A binder for this site on a BTB domain-containing protein from Nemorhina has to cover greasy side chains while satisfying the polar and charged groups scattered among them. Burying nonpolar surface is generally favorable, but a polar group stripped of water needs a new partner. The binder here is an 86-residue helical miniprotein.

The target sequence: MHQQFILSRSCELTQASFDALNEMRKQNVLCDVTLLVNNMEIPGHKAVLASYSPYFCAMFTESQQDRIILQGVDPHALKLLIEYLYTSTLEINKENVVDLLTAANLLQLTDVRDACCDYLRTQ

The starting binder: MLEEVLNGYRVIIAFVHAINRAKEDPSYEERGERLADRILREAAGFASDEDVEDFRRLIRLAPNDDEAIEEMKEIYKRNLLEVFNN

The predicted pose of the binder on its target:
Amino acid sequence: MHQQFILSRSCELTQASFDALNEMRKQNVLCDVTLLVNNMEIPGHKAVLASYSPYFCAMFTESQQDRIILQGVDPHALKLLIEYLYTSTLEINKENVVDLLTAANLLQLTDVRDACCDYLRTQ
Amino acid sequence: MLEEVLNGYRVIIAFVHAINRAKEDPSYEERGERLADRILREAAGFASDEDVEDFRRLIRLAPNDDEAIEEMKEIYKRNLLEVFNN
């Protein structure tokens, strides 16, 4: 048996780090990308977006663009999904579920897509 | 059927990107035409004949009319909802 000390942070402490990154995102601190949707600008961190979204991962590894025009996505749904990538929290309801589903499908966020489908099946 | 509708929505998004890029780089016109053809082929697999004809009309208007793009998206969203409610 190897004798060593391993420190592991709890899930809550890890989320606190992402919450701090989310506050930096909202204040445009250290952001390296801006998403443009219907004249709305949403700043973000490429590493956070790419770590959760294969869509963004492919985009950012293929291109050095720092201003991304996203058409076909509901701006409110996109804002909620970007926030979800930082907070792990998303409210799905009757008013937003279709827009969330189509946006999550574009961004390849399978957990959100499945949750939206589950919502629609039970309602 | 759900995957077909969701994939079709992605094709509309790619089509919108291609027609907008064609305004700056004409080489994207052919890509836009191929994506338009794909929209119609995939819609025929899940949408009514009326919706397919609406897509055909709206595709022709889309390069110069943002409302046509929004109407195409609304048609897809209606078809997506029907997968679950009808």

The structures are computed, and every effect on binding is a judgment drawn from how a predicted interface was rated, with nothing measured.

The target presents a helical surface, including Val98, Asp99, Leu101, Thr102, Asn105, Leu106, Arg113, Cys117, Leu120 and Arg121, beside a loop carrying Gln71, Gly72 and Val73. The binder meets it with its first and fourth helices. Each mutant is made from, and compared with, the parent sequence, meaning the best design so far.

Judged against the parent sequence, the L6F mutant's predicted hold on the target is far looser. Leu6, on the binder's first helix, packs against target Asn105 and Arg113, and its backbone hydrogen-bonds to Asn105. With phenylalanine there, the binder has no reliable placement. A rigid ring may not fit the space that leucine fills.

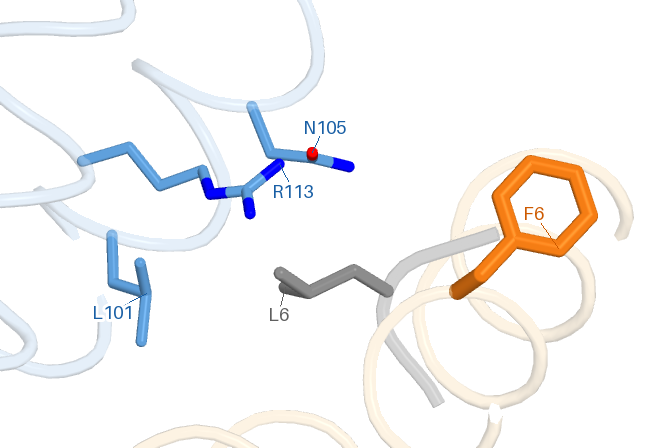
L6F laid onto the earlier pose near Leu101, Asn105 and Arg113, with the old side chain gray, the new one orange and target residues blue. Throughout, dashed lines are the polar contacts of just the one model drawn; the discussion ignores those that don't recur across predictions.

Introduced into this binder, Y76H is a large predicted setback for binding. Tyr76, on the binder's fourth helix, has no consistent contact with the target in the starting design, yet the smaller, more polar histidine leaves the docking uncertain. The contacts do not explain this result.

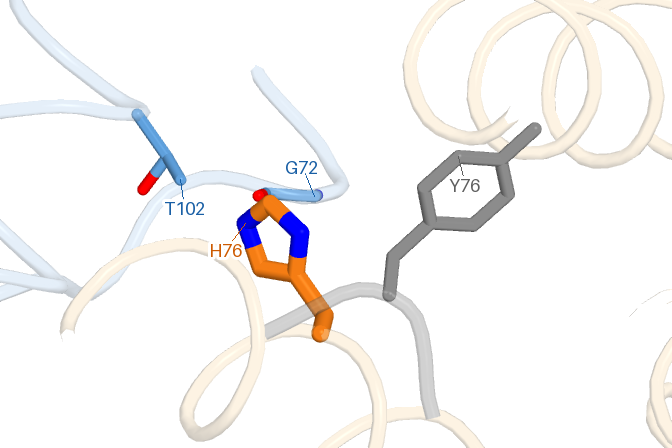
Y76H laid onto the earlier pose, with target Gly72 and Thr102.

L6W is a large computed loss for binding. Tryptophan is bulkier still than phenylalanine, and again no dependable complex emerges to replace the one in which binder Leu6 rests on target Asn105 and Arg113. Together the two mutants suggest that this spot has little room for an aromatic ring.

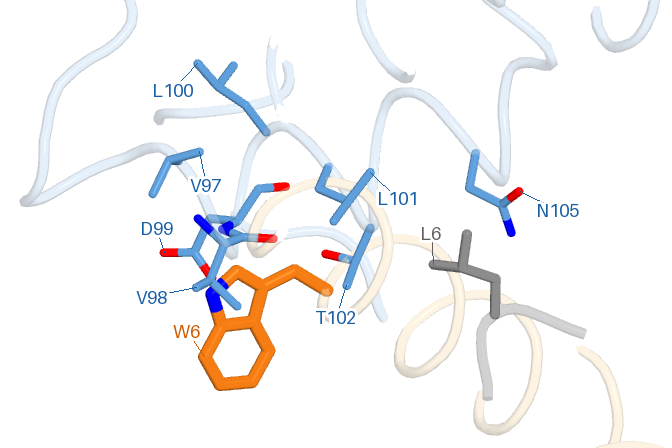
L6W laid onto the earlier pose, with target residues Val97 through Thr102 and Asn105.

Under R10L, modelled binding is much worse. Arg10, a helical turn beyond Leu6 on the binder, lies against target Asn105 and hydrogen-bonds to both its side chain and its backbone. Leucine's side chain can make no hydrogen bonds, and the mutant finds no convincing position on the target, probably because that polar attachment is gone.

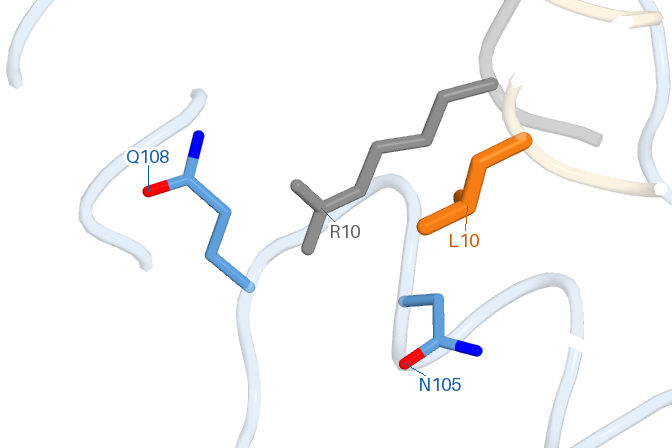
R10L with target Asn105 and Gln108.

The N79L mutant is predicted to hold the target more firmly than the parent sequence does. Neither residue at this position on the fourth helix keeps contact with the target, but the binder shifts. Its Glu3 gains a hydrogen bond to target Asn105, and its Tyr9 trades a hydrogen bond to the target's Gly72 backbone for one to Asp99, along with packing on Val98. Binder Ile13 leaves target Leu106, and binder Val16 leaves target Gln71. Leucine favors helices more than asparagine does, so the benefit may arise within the binder. This mutant becomes the parent sequence.

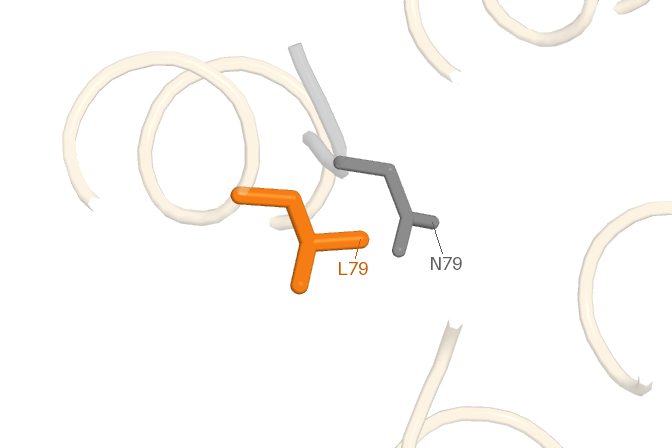
N79L, with no target residue near enough to draw.

Introduced next, G8L is a large predicted improvement for binding. This position on the first helix also stays clear of the target before and after, and the binder moves again. Its Tyr9 leaves target Val98, recovers the hydrogen bond to the Gly72 backbone and packs on Gly72 and Leu106. Binder Glu3 loses its bond to target Asn105, and binder Leu6 its packing on target Leu101. Glycine's flexibility makes it costly in a helix, so leucine plausibly steadies the one that presents Tyr9. The parent sequence now carries N79L and G8L.

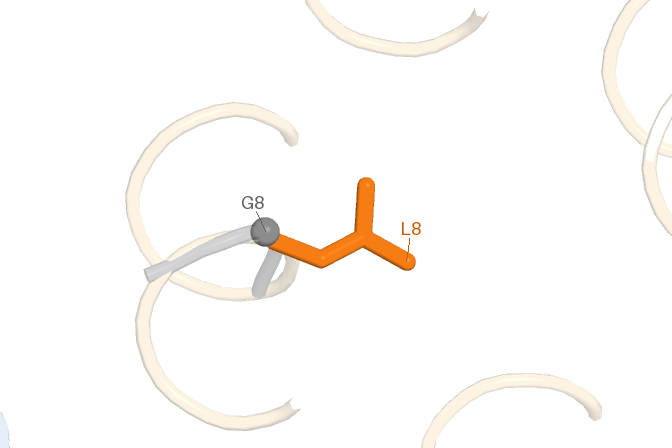
G8L with the old binder laid onto the new pose and no target residue near enough to draw.

F84H is a large loss for predicted binding. Phe84, near the end of the binder's fourth helix, packs on target Cys117, Leu120 and Arg121, whereas histidine keeps only Leu120. New contacts, from binder Leu2 to target Cys117 and from binder Leu6 to target Leu101 and Asn105, do not compensate. The patch seems to prefer a broad nonpolar ring to a smaller polar one.

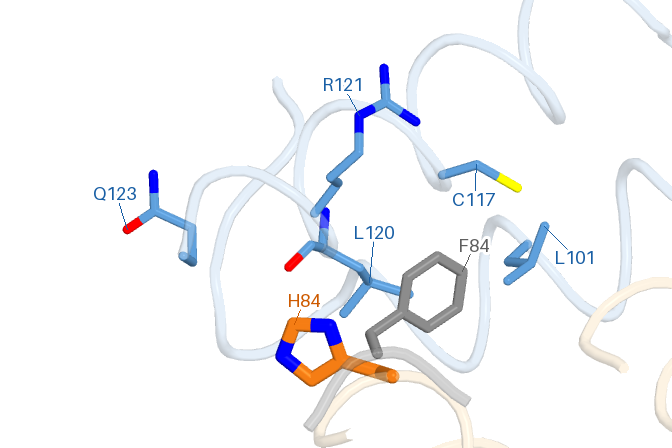
F84H with target Leu101, Cys117, Leu120, Arg121 and Gln123.

Under E3D, computed binding is essentially unaffected. Glu3, near the binder's amino terminus, forms a salt bridge with target Arg113, which the shorter aspartate does not maintain. Water competes well for exposed charges, which may be why the bridge is worth so little. The parent sequence keeps glutamate.

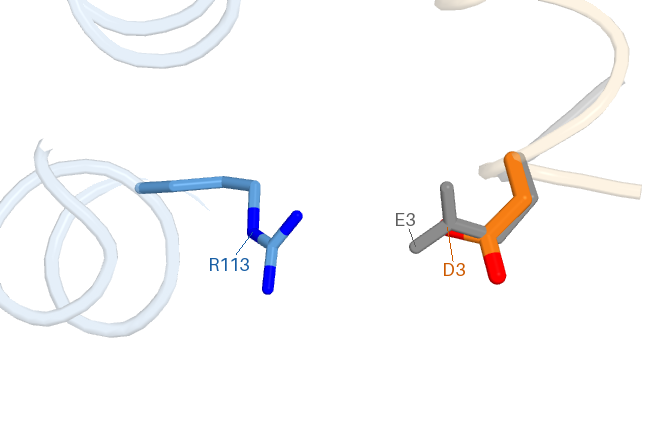
E3D with target Arg113.

Judged against the parent sequence, the L81F mutant's modelled hold is looser. Both leucine and phenylalanine pack on target Val98 from the binder's fourth helix, and binder Leu6 even gains a backbone hydrogen bond to target Asn105. The contacts leave the decline unexplained, though a flat ring may fit against valine less comfortably.

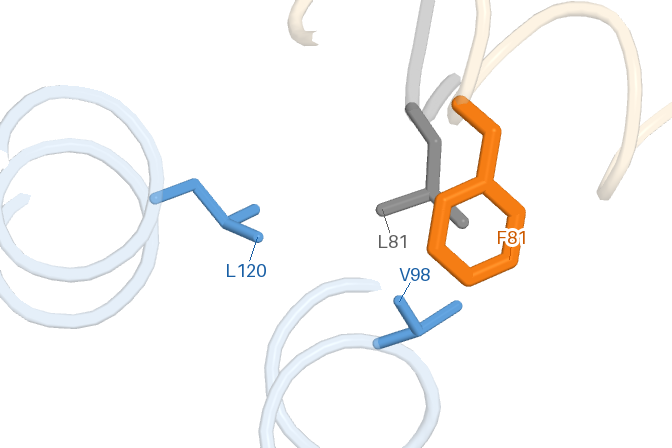
L81F with target Val98 and Leu120.

In this binder, L80I is expected to be a neutral change for binding. Binder Leu80 packs on target Leu101, and isoleucine keeps that contact while also touching Val98. The two are equal in size and similarly greasy, which apparently matters more here than where the chain branches. Leucine stays.

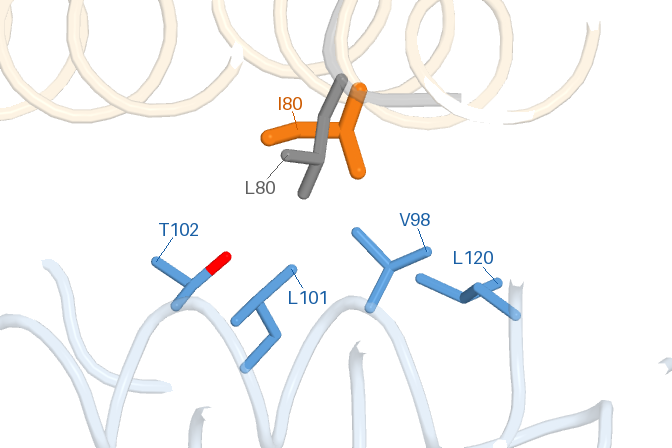
L80I with target Val98, Leu101, Thr102 and Leu120.

Y76Q is a large predicted loss for binding. In the current parent sequence, binder Tyr76 packs on target Thr102 and hydrogen-bonds to it, while glutamine only grazes it. Binder Tyr9 also loses its hold on target Gly72, and binder Ile13 moves from target Gln71 to Val73. Added packing by binder Leu6 and Val16, on target Leu101 and Gln71 respectively, does not rescue it. Being able to hydrogen-bond is evidently not enough at this position.

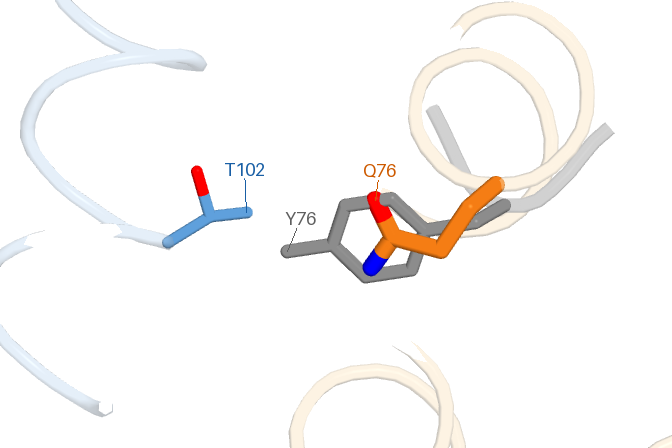
Y76Q with target Thr102.

Under Y76H, now made in this later parent sequence, predicted binding is worse. Histidine has no lasting contact with target Thr102, and the salt bridge from binder Lys77 to target Asp99 disappears, although binder Leu6 and Ile13 pick up contacts. Tyrosine's reach and hydroxyl seem to suit Thr102. Since histidine also fared poorly when Tyr76 had no consistent target contact, the large ring may additionally support the binder's own structure.

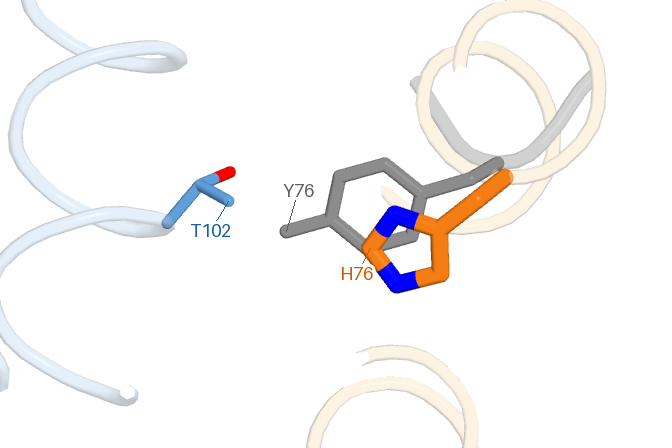
Y76H with target Thr102.

The I13N mutant's computed hold on the target is looser than that of the parent sequence. Ile13, on the binder's first helix, packs on Gln71 and Gly72 in the target loop. Asparagine still packs on Gln71 and hydrogen-bonds to the backbone of both. Those bonds may merely replace bonds to water, without repaying the loss of nonpolar cover.

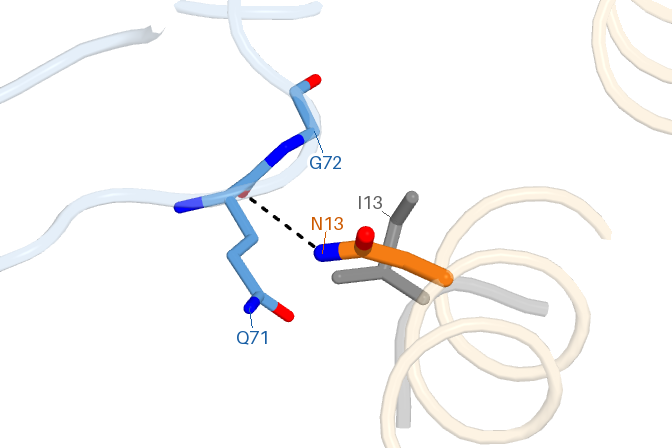
I13N with target Gln71 and Gly72.

Introduced into the same parent sequence, Y9H is a large modelled setback for binding. Binder Tyr9 packs on target Gly72, Thr102 and Leu106 and hydrogen-bonds to the Gly72 backbone. Histidine retains only Thr102 and bonds to target Asn105 instead, as does the backbone of binder Leu6. It seems too short to span the target's helix and loop.

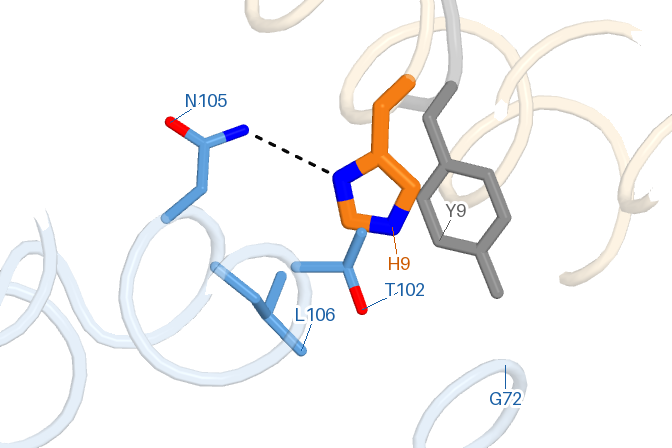
Y9H with target Gly72, Thr102, Asn105 and Leu106.

Y9F is a predicted loss for binding. Phenylalanine keeps the packing on target Gly72, Thr102 and Leu106, but without a hydroxyl it cannot bond to the Gly72 backbone. This isolates the hydroxyl's contribution, and the steeper fall with histidine suggests that the ring's packing matters as well.

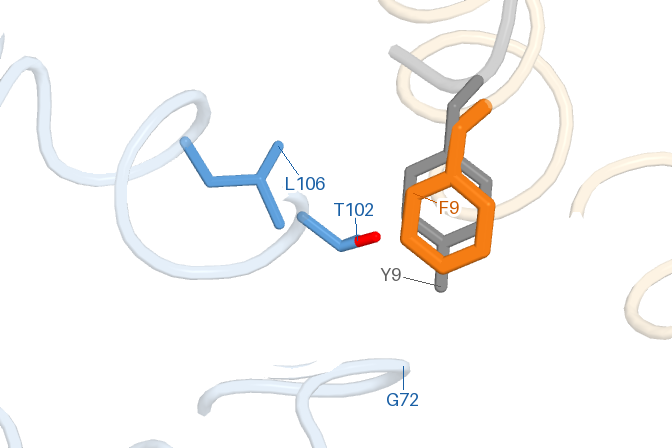
Y9F with target Gly72, Thr102 and Leu106.

Under H17N, binding is expected to be about the same. His17, further along the binder's first helix, just brushes target Gln71, and asparagine packs against it. The closer contact brings no clear benefit, perhaps because it lies at the rim of the interface, and the mutation is not kept.

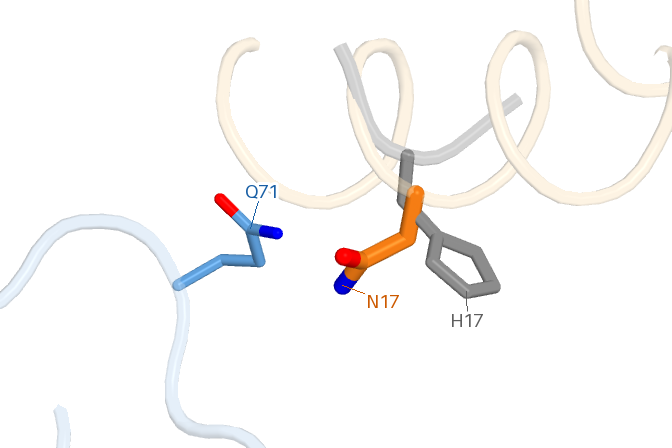
H17N with target Gln71.

Judged against the parent sequence, the N20K mutant's predicted hold is neither firmer nor looser. Binder Asn20 hydrogen-bonded to target Gln71 in the starting design but has no regular contact in this parent sequence, and neither does lysine. The new charge probably remains in water, and asparagine stays.

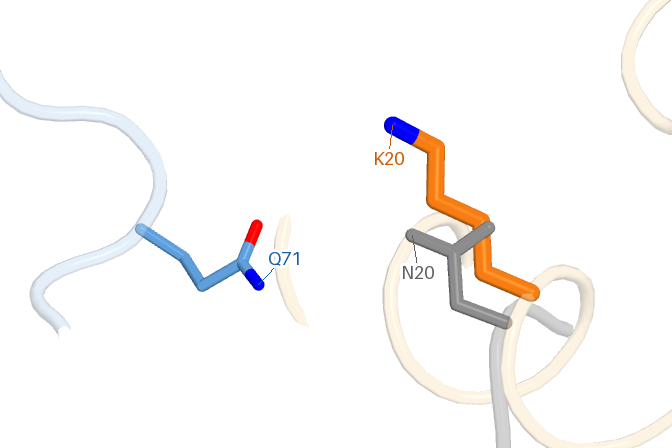
N20K with target Gln71.

Placed in this binder, H17Y is a neutral change for computed binding. Tyrosine, like histidine, only skims target Gln71. With both a smaller and a larger side chain tolerated, binder position 17 appears to contribute little, and the parent sequence is unchanged.

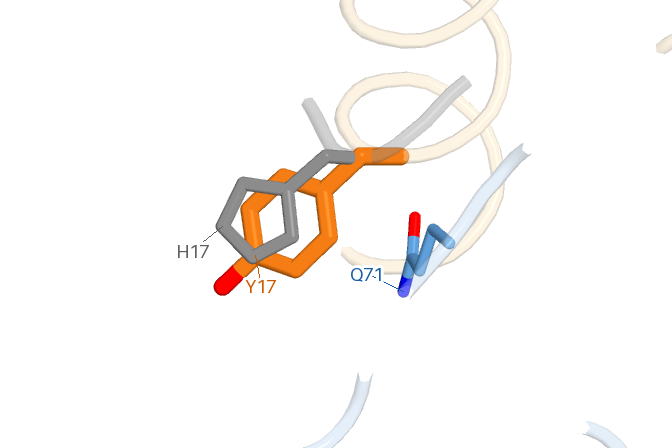
H17Y with target Gln71.

K73V is a predicted gain for binding. Lys73, on the binder's fourth helix, touched target Gly72 at the start but no longer does so consistently, whereas valine packs on it. Binder Leu6 gains packing on target Leu101 and a backbone hydrogen bond to Asn105, and binder Arg10 packs on Asn105 too. Meanwhile binder Tyr9 gives up packing on target Gly72 and Leu106, and binder Ile13 on target Gln71. Glycine leaves the backbone accessible, and a compact nonpolar group may settle there better than a long charged one. The mutation is kept.

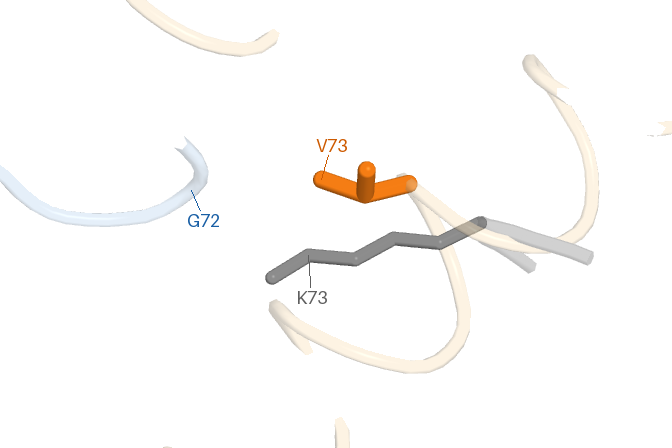
K73V with target Gly72.

The best design overall combines G8L, N79L and K73V. Its interface is predicted with confidence, and its computed binding is far better than that of the starting binder.

Its sequence: MLEEVLNLYRVIIAFVHAINRAKEDPSYEERGERLADRILREAAGFASDEDVEDFRRLIRLAPNDDEAIEEMVEIYKRLLLEVFNN

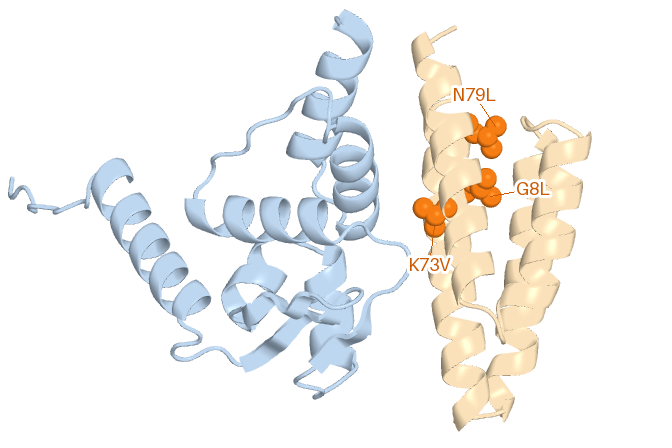
The final complex, with the target pale blue, the binder pale orange and side chains that differ from the start as orange spheres.

For this target, the predictions favor large rings at three binder positions: Tyr9 with its hydroxyl on the target's Gly72 backbone, Tyr76 against target Thr102, and Phe84 over target Leu101, Cys117, Leu120 and Arg121. They favor aliphatic side chains around these, with binder Leu6 by target Leu101, Asn105 and Arg113, binder Ile13 and Val73 against the target loop, leucine or isoleucine at binder position 80 on target Leu101, and binder Leu81 on target Val98. Target Asn105 appears to need a hydrogen-bonding partner, which binder Arg10 supplies. Away from the target, leucines at binder positions 8 and 79 are favored, possibly because they steady the helices, while positions 3, 17 and 20 tolerate the changes tried.

The predictions argue against aromatic rings at binder positions 6 and 81, smaller polar residues at 9, 13, 76 and 84, leucine at 10, and removing the hydroxyl of Tyr9. They also caution against valuing a new hydrogen bond for its own sake, since at this site it can come at the expense of better-fitting nonpolar contact.